The target was the RteC protein from Alistipes, possibly a single domain of it. The site lay on a helical stretch near the start of the chain.

Target sequence: MKNCICDKHSLQASLLKSAIQLTNFEIRLIFTRLRYPSIADPVSAEVPKSPLFLSEQFTPTDIMELATALQLSGAIRRIDGTRIDLATLVDVLSGTFNVRINNPEQCRHAVVNRKLRLTRFLDFLRNNLIAYSQR

The starting design, a 67-residue minibinder: SKQMERLDAMYADVLSRFLDVLSLLQNALTGSDREQREALDKGERMIVKNQAALGEAQALAAKIAAQ

Backbone model:
């Protein structure tokens, strides 16, 4: 009778192929999201929510640094006077500058844990204002 | 068998290669537009090479199945 003595390896190869398929599915989703940001949210995608954009030398991380500092300061309030949460503030700022920030809490964590250049964008803004004042 | 062990090793290598692509793209989600474009370009090149490696594994699998 024909018995397959390689059943262990046949099952292992099958599991590996399935894992490859799942990995490729995730790759395709992220690839589409990065290449075609409008497809990720077709209802609101591609229509700019404001006339403002970041110049090429600045990034969504700079907006996250700004948003984090504003949220921590307590200066930004809802109409009822309560403090605004980070997600809501990021949503407004990202819409204002037409940038994509998909995971604001992960980005906030990365920003506040940067020991070097923690305030890179804020320092740039501060220096520009000081320089203008000294003209 | 030795051929089946080789096939398992090939599939494991292919999976590792695609996981590298996934990691590259996931890291780019929080990056600049330039960083995202660079990751897409690099990811495309890696995918082409990884698909060729997958094809080699599938060819060996087909050869084994025909024996």
């Amino acid at each position: 009778m024909k018995n397959c003595i390689c059943d262990k390896h046949s099952l292992q190869a099958s599991l590996l192929k399935s894992a490859i398929q799942l990995t490729n599915f995730e790759i395709r989703l992220i690839f589409t999201r990065l290449r075609y940001p409008s497809i990720a949210d077709p209802v609101s995608a591609e229509v700019p929510k404001s006339p403002l954009f970041l110049s090429e030398q600045f990034t969504p991380t700079d907006i996250m640094e700004l948003a984090t500092a504003l949220q921590l300061s307590g200066a930004i309030r809802r109409i009822d006077g309560t403090r605004i949460d980070l997600a809501t503030l990021v949503d407004v700022l990202s819409g204002t500058f037409n940038v994509r920030i998909n995971n604001p809490e992960q980005c906030r964590h990365a920003v506040v844990n940067r020991k070097l250049r923690l305030t890179r964008f804020l320092d740039f803004l501060r220096n520009n204002l000081i320089a203008y004042s000294q003209r | 068998s030795k051929q089946m062990e080789r096939l398992d090793a090939m599939y494991a290598d292919v999976l590792s290669r695609f996981l590298d692509v996934l990691s590259l793209l996931q890291n780019a989600l929080t990056g600049s537009d330039r960083e995202q474009r660079e990751a897409l370009d690099k990811g495309e090149r890696m995918i082409v090479k990884n698909q060729a490696a997958l094809g080699e594994a599938q060819a060996l699998a087909a050869k084994i199945a025909a024996q």

All structures and outcomes here were computed rather than measured, and real binding may differ.

## Candidate 1

The first mutation was p.Ile47Asp, in the binder's second helix. Ile47 had no assignable partners, because the starting design could not be placed reliably on the target. Predicted binding became far stronger, and this candidate became the parent sequence for further changes. Asp47 formed a salt bridge with target Arg28 and lay against Phe31, so charge pairing probably helped fix the binder's position.

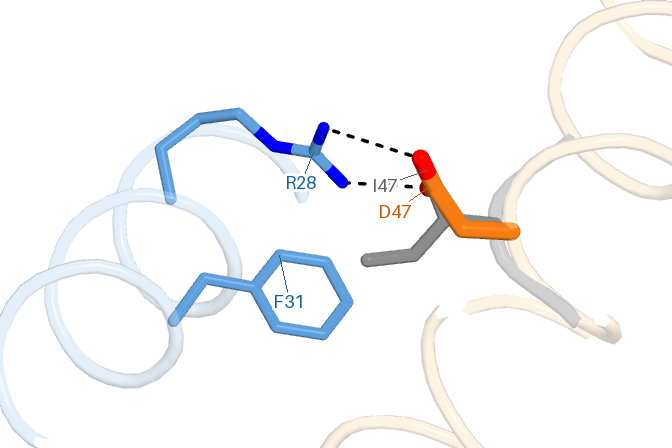
The p.Ile47Asp mutation, with the old side chain in gray, the new one in orange, and target Arg28 and Phe31 in blue. These views use one predicted model apiece and draw its polar contacts as dashes; the discussion ignores those that don't recur across predictions.

## Candidate 2

In p.Leu25Phe/p.Glu44Phe, aromatic rings replaced a leucine resting on target Ile30 and Phe31 and a glutamate that touched Phe31 and paired with Arg35. The result was expected to be a far weaker binder. No reliable placement emerged, but crowding at position 25 or the missing charge could have been responsible.

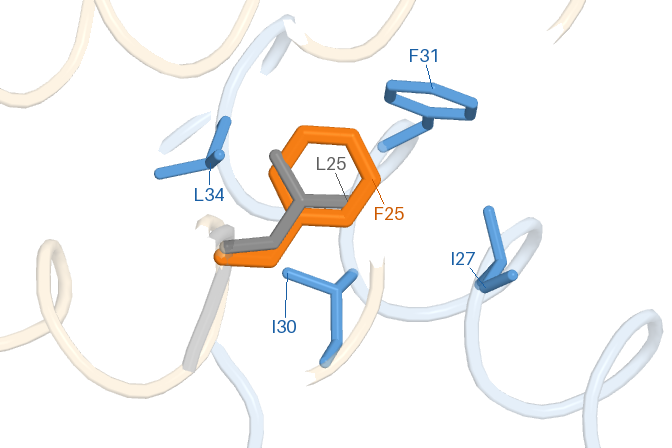
The p.Leu25Phe mutation, overlaid on the earlier pose beside target Ile27, Ile30, Phe31 and Leu34.

## Candidate 3

Next, p.Gln36Asp/p.Gln51Asp made two glutamines acidic. Gln36 had contacted target Leu34, and Gln51 had hydrogen-bonded to target Asn24. Predicted binding was much weaker, and the binder's position became uncertain. Aspartate, shorter and charged, may have suited one or both partners poorly.

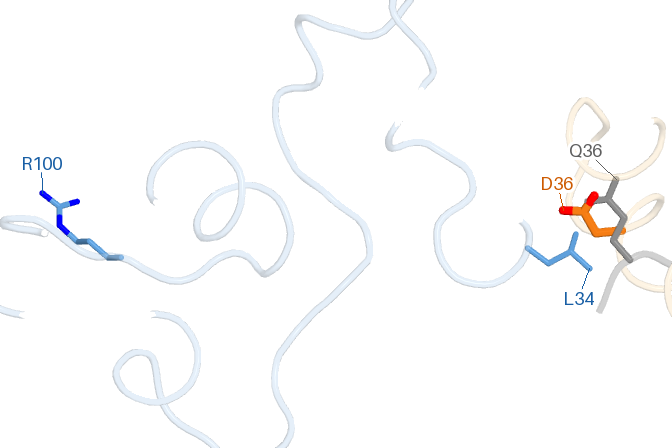
The p.Gln36Asp mutation with target Leu34 and Arg100.

## Candidate 4

Before p.Leu40Lys/p.Gly43Leu, Leu40 sat among target Phe31, Leu34 and Arg35, while Gly43 only grazed Phe31. The pair greatly weakened predicted binding. The binder shifted, and Leu43 met Phe31, while Lys40 lost that ring and brought its positive charge near Arg35. Repulsion and added bulk were both plausible causes.

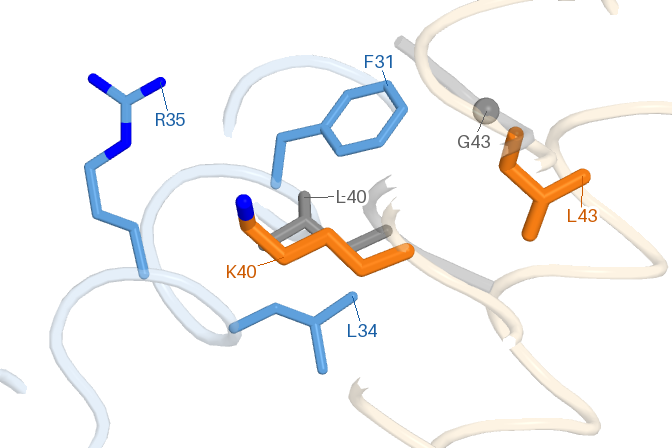
The p.Leu40Lys/p.Gly43Leu pair beside target Phe31, Leu34 and Arg35.

## Candidate 5

In the first helix, p.Asp8Trp/p.Phe18Leu replaced an aspartate hydrogen-bonded to target His9 and the Ala13 backbone, and a phenylalanine spanning target Ile20, Thr23, Asn24 and Ile27. Predicted binding was essentially unchanged, and neither mutation was kept. Trp8 leaned on target Gln12 and Leu16, while Leu18 retained all but the Asn24 contact. Either both were tolerated or their effects cancelled.

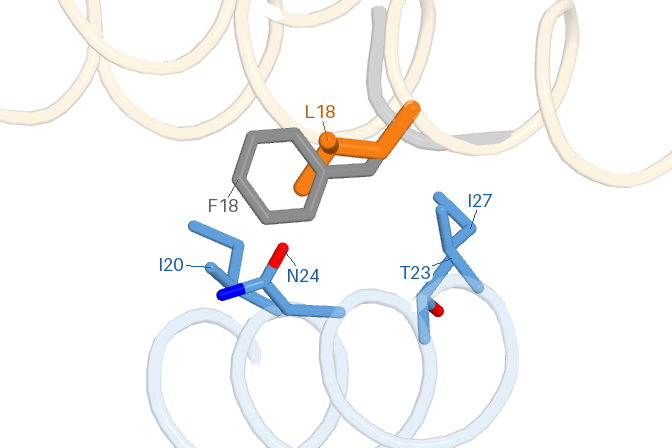
The p.Phe18Leu mutation facing target Ile20, Thr23, Asn24 and Ile27.

## Candidate 6

On its own, p.Gln51His changed the residue hydrogen-bonded to target Asn24. Predicted binding held level, so the parent sequence stayed. His51 made the same bond, which probably explained the tolerance. Elsewhere, binder Leu19 reached target Thr23 and binder Phe18 left Asn24.

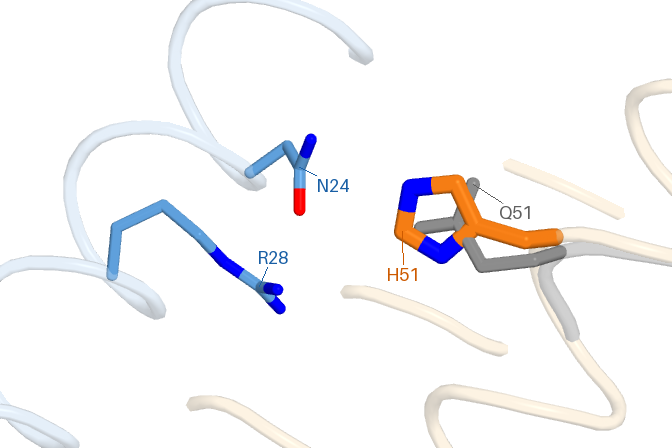
The p.Gln51His mutation near target Asn24 and Arg28.

## Candidate 7

The p.Thr30Leu/p.Glu44Trp pair altered a threonine with no lasting target contact and the glutamate engaging target Phe31 and Arg35. This candidate was expected to be a weaker binder. Leu30 found no stable partner, and Trp44 touched both target residues but could not form a salt bridge, the likeliest source of the loss.

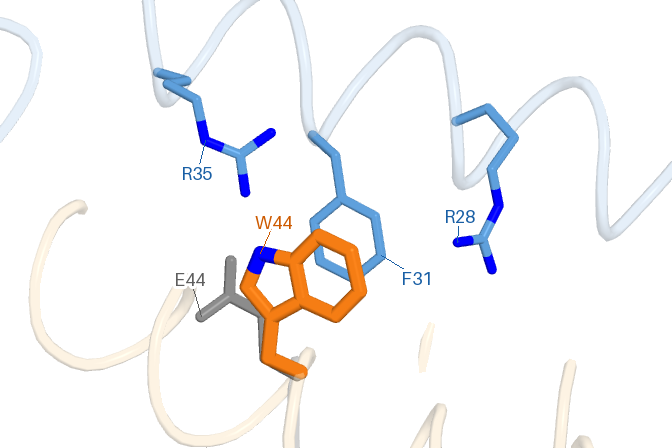
The p.Glu44Trp mutation with target Arg28, Phe31 and Arg35.

## Candidate 8

With p.Leu25Tyr, the leucine on target Ile30 and Phe31 was changed alone. Predicted binding was far weaker. Tyr25 additionally reached target Ile27 and Leu34, and its neighbors gained contacts, but the salt bridges from binder Glu44 and Asp47 both disappeared. The larger ring may have pushed the second helix out of position, a cost the extra packing did not repay.

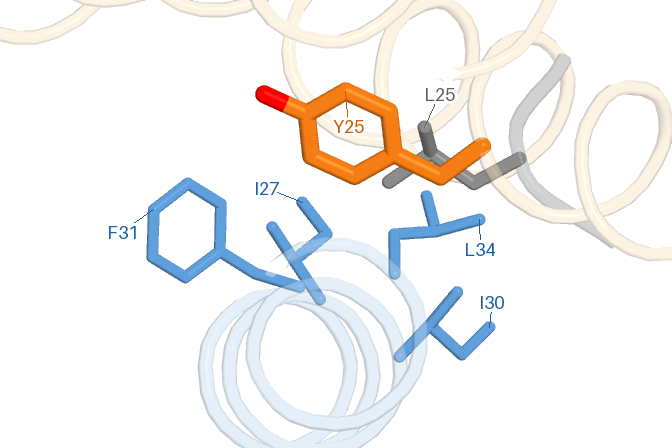
The p.Leu25Tyr mutation among target Ile27, Ile30, Phe31 and Leu34.

## Candidate 9

Two neighbors changed in p.Val21Leu/p.Leu22Arg. Val21 had touched target Ile27, and Leu22 had lain across target Thr23, Glu26 and Ile27. Predicted binding was stronger, and both mutations entered the parent sequence. The new residues preserved those contacts, and Arg22 added a salt bridge to Glu26. Binder Leu25 and Gln26 also reached target Leu34 and Ile30, respectively. Arginine can pack with its stem while pairing through its tip, which probably helped, although Leu21 may have contributed too.

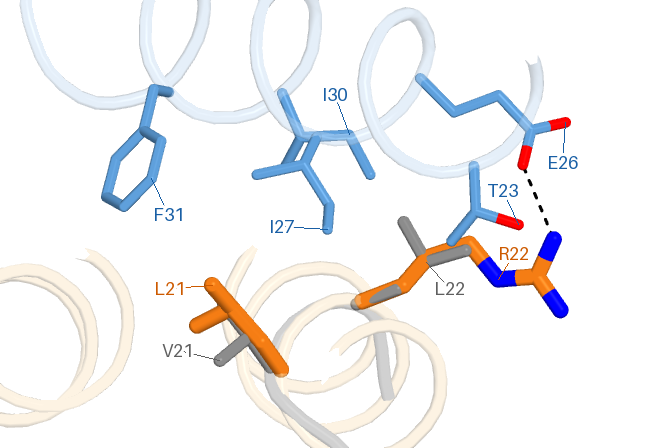
The p.Val21Leu/p.Leu22Arg pair with target Thr23, Glu26, Ile27, Ile30 and Phe31.

## Candidate 10

In p.Ser1His/p.Leu15Thr, the old serine had brushed target Ile5 and the leucine had covered target Ala19 and Ile20. A much weaker binder was expected. His1 had no consistent partner, and Thr15 touched only target Leu16. A small polar residue probably left that hydrophobic patch poorly covered.

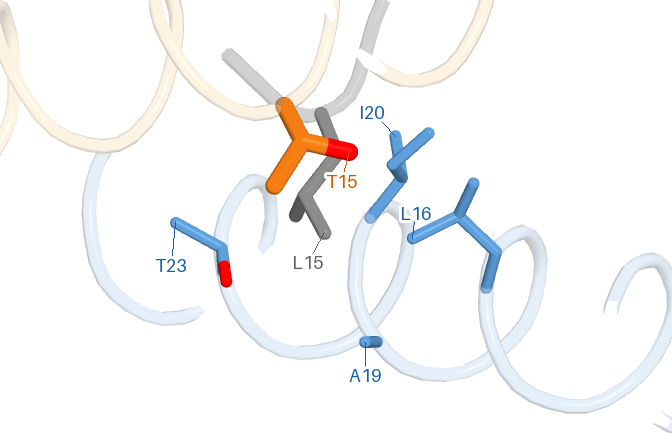
The p.Leu15Thr mutation opposite target Leu16, Ala19, Ile20 and Thr23.

## Candidate 11

The leucine on target Ala19 and Ile20 changed again in p.Leu15Phe/p.Leu29Asn, along with one on target Ile30 and Leu34. Predicted binding weakened. Phe15 kept its partners and added target Leu16, whereas Asn29 merely skimmed target Arg33 and Leu34. Lost packing at position 29 seemed the simpler explanation, though Phe15 was not tested alone.

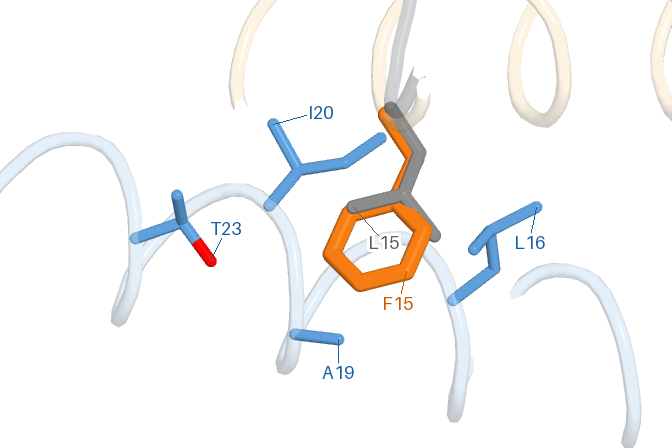
The p.Leu15Phe mutation beside target Leu16, Ala19, Ile20 and Thr23.

## Candidate 12

Near the binder's amino terminus, p.Met4Ile/p.Glu5Ser replaced a methionine resting on target His9 and a glutamate just reaching it. Predicted binding hardly moved, and the pair was dropped. Ile4 still met His9 while Ser5 made no lasting contact, suggesting a tolerant edge of the interface.

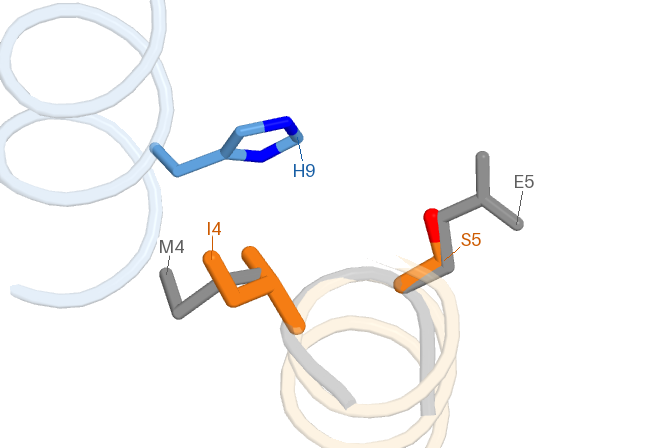
The p.Met4Ile/p.Glu5Ser pair near target His9.

## Candidate 13

The p.Ser1Arg/p.Leu40Phe pair changed the serine grazing target Ile5 and the leucine against target Phe31, Leu34 and Arg35. Predicted binding fell sharply. Arg1 had no stable partner, and Phe40 kept the leucine's neighbors, so the contacts did not explain a loss this large.

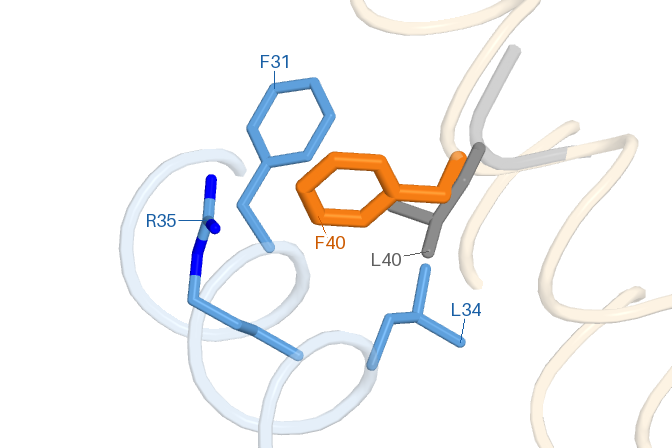
The p.Leu40Phe mutation with target Phe31, Leu34 and Arg35.

## Candidate 14

In p.Arg37Lys/p.Asp47Gln, the arginine had made no persistent contact, while the aspartate had engaged target Arg28 and Phe31. This was expected to be a far weaker binder. The pose moved, Lys37 faintly touched target Gln12, and Gln47 held no partner. Together with the first candidate, this suggested that position 47 needed negative charge rather than polarity alone.

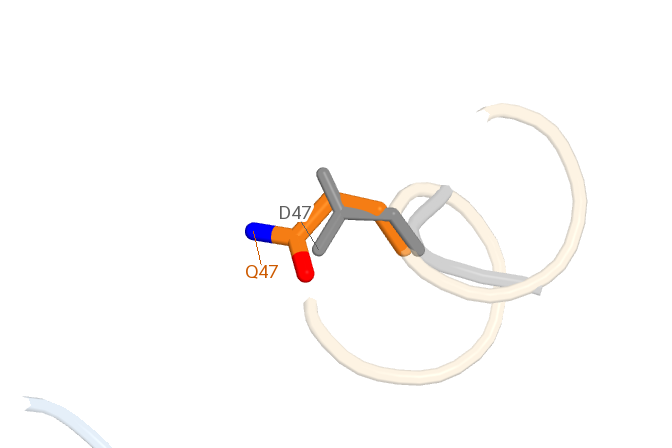
The p.Asp47Gln mutation, with no target residue near enough to draw.

## Candidate 15

Next came p.Asp8Val/p.Ala12Glu. Asp8 had hydrogen-bonded to target His9, and Ala12 had scarcely reached target Leu16. Predicted binding was stronger, making this the parent sequence. Val8 nestled against target His9, Gln12 and Ala13, Glu12 lay along Leu16, and binder Glu5 settled onto His9. Compact nonpolar packing may have been worth more than a hydrogen bond competing with water.

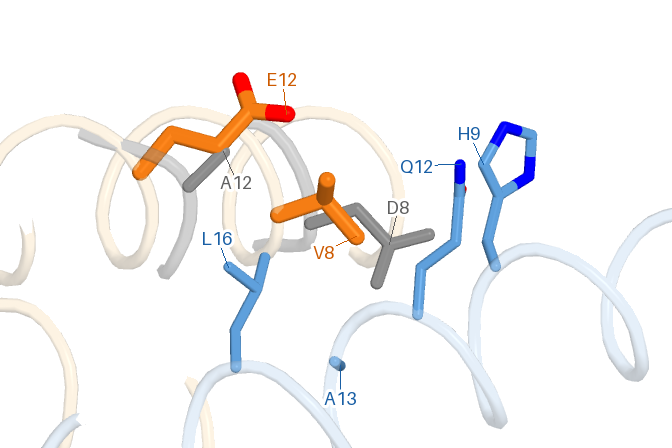
The p.Asp8Val/p.Ala12Glu pair facing target His9, Gln12, Ala13 and Leu16.

## Candidate 16

Before p.Tyr11Asp/p.Gln36Asn, the tyrosine stretched over target Ala13, Leu16, Lys17 and Ile20, and the glutamine met target Leu34. The candidate was expected to be a weaker binder. Asp11 retained only Leu16 and Ile20, and Asn36 lost its hold, although binder Ala28 reached Leu34. Shortening either side chain could have cost useful packing.

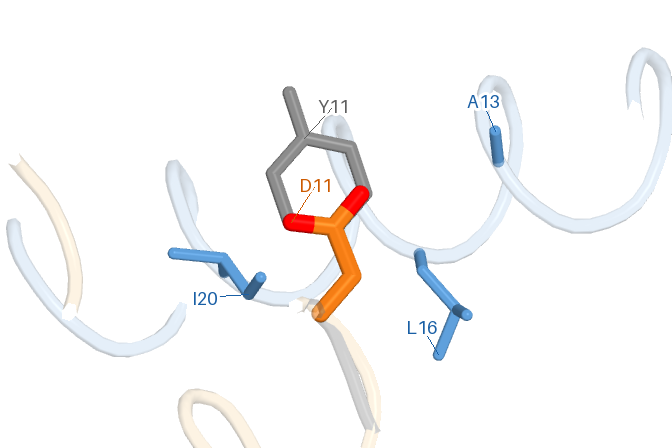
The p.Tyr11Asp mutation with target Ala13, Leu16 and Ile20.

## Candidate 17

In p.Glu12Ala/p.Asp33Lys, the glutamate on target Leu16 reverted to alanine, and an aspartate without a regular target partner reversed charge. Predicted binding was about the same, and the parent sequence was retained. Ala12 only brushed Leu16, and Lys33 stayed unengaged. Unless Lys33 masked a loss, Val8 had probably supplied most of the gain in candidate 15.

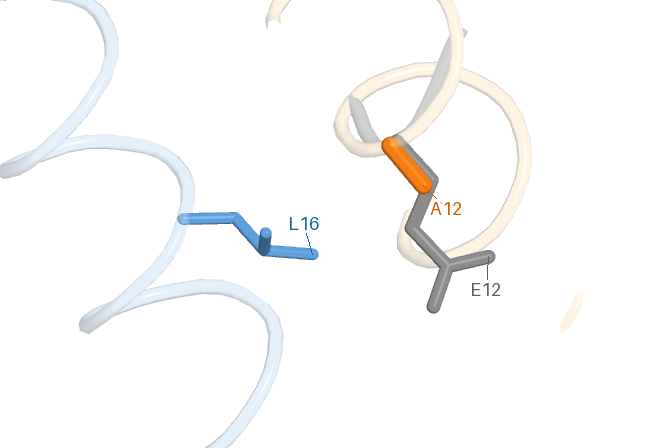
The p.Glu12Ala mutation beside target Leu16.

## Candidate 18

The p.Glu5Asp mutation shortened a side chain lying against target His9. It left predicted binding much as before and was not carried forward. Asp5 hydrogen-bonded to His9 instead, apparently an even exchange.

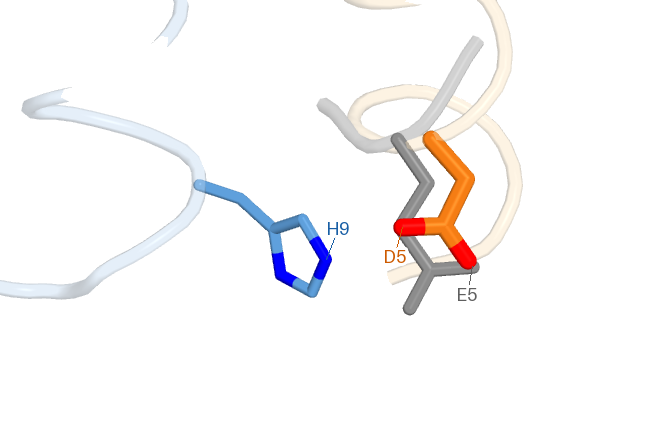
The p.Glu5Asp mutation next to target His9.

## What the predictions favored

The best design was candidate 15, which carried p.Asp8Val/p.Ala12Glu/p.Val21Leu/p.Leu22Arg/p.Ile47Asp. Its interface was modelled with confidence, and it was expected to be a far stronger binder than the start.

Its sequence: SKQMERLVAMYEDVLSRFLDLRSLLQNALTGSDREQREALDKGERMDVKNQAALGEAQALAAKIAAQ

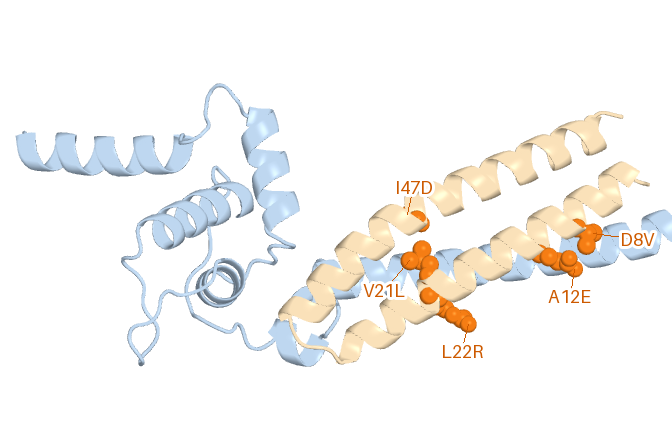
The final complex, with the target in pale blue, the binder in pale orange and side chains differing from the start as orange spheres.

The predictions favored a hydrophobic binder face bordered by complementary charges. Binder Val8, Tyr11, Leu15 and Phe18 followed the target from His9 to Ile27, and leucines 21, 25, 29 and 40 covered target Ile27, Ile30, Phe31 and Leu34. Aspartate at binder position 47, opposite target Arg28, had the clearest support. Binder Glu44 and Arg22 paired with target Arg35 and Glu26, respectively, while glutamine or histidine at position 51 supplied a hydrogen bond to target Asn24.

The predictions argued against tyrosine at binder position 25 and against removing the charge at 47. Paired mutations also cautioned, less directly, against phenylalanine at 25, lysine or phenylalanine at 40, aromatic rings at 44, and short polar residues at 11, 15, 29 or 36. Positions 4, 5 and 12 appeared more forgiving. Extra contact alone was not enough, and the favored side chains fitted the hydrophobic surface while leaving the salt bridges intact.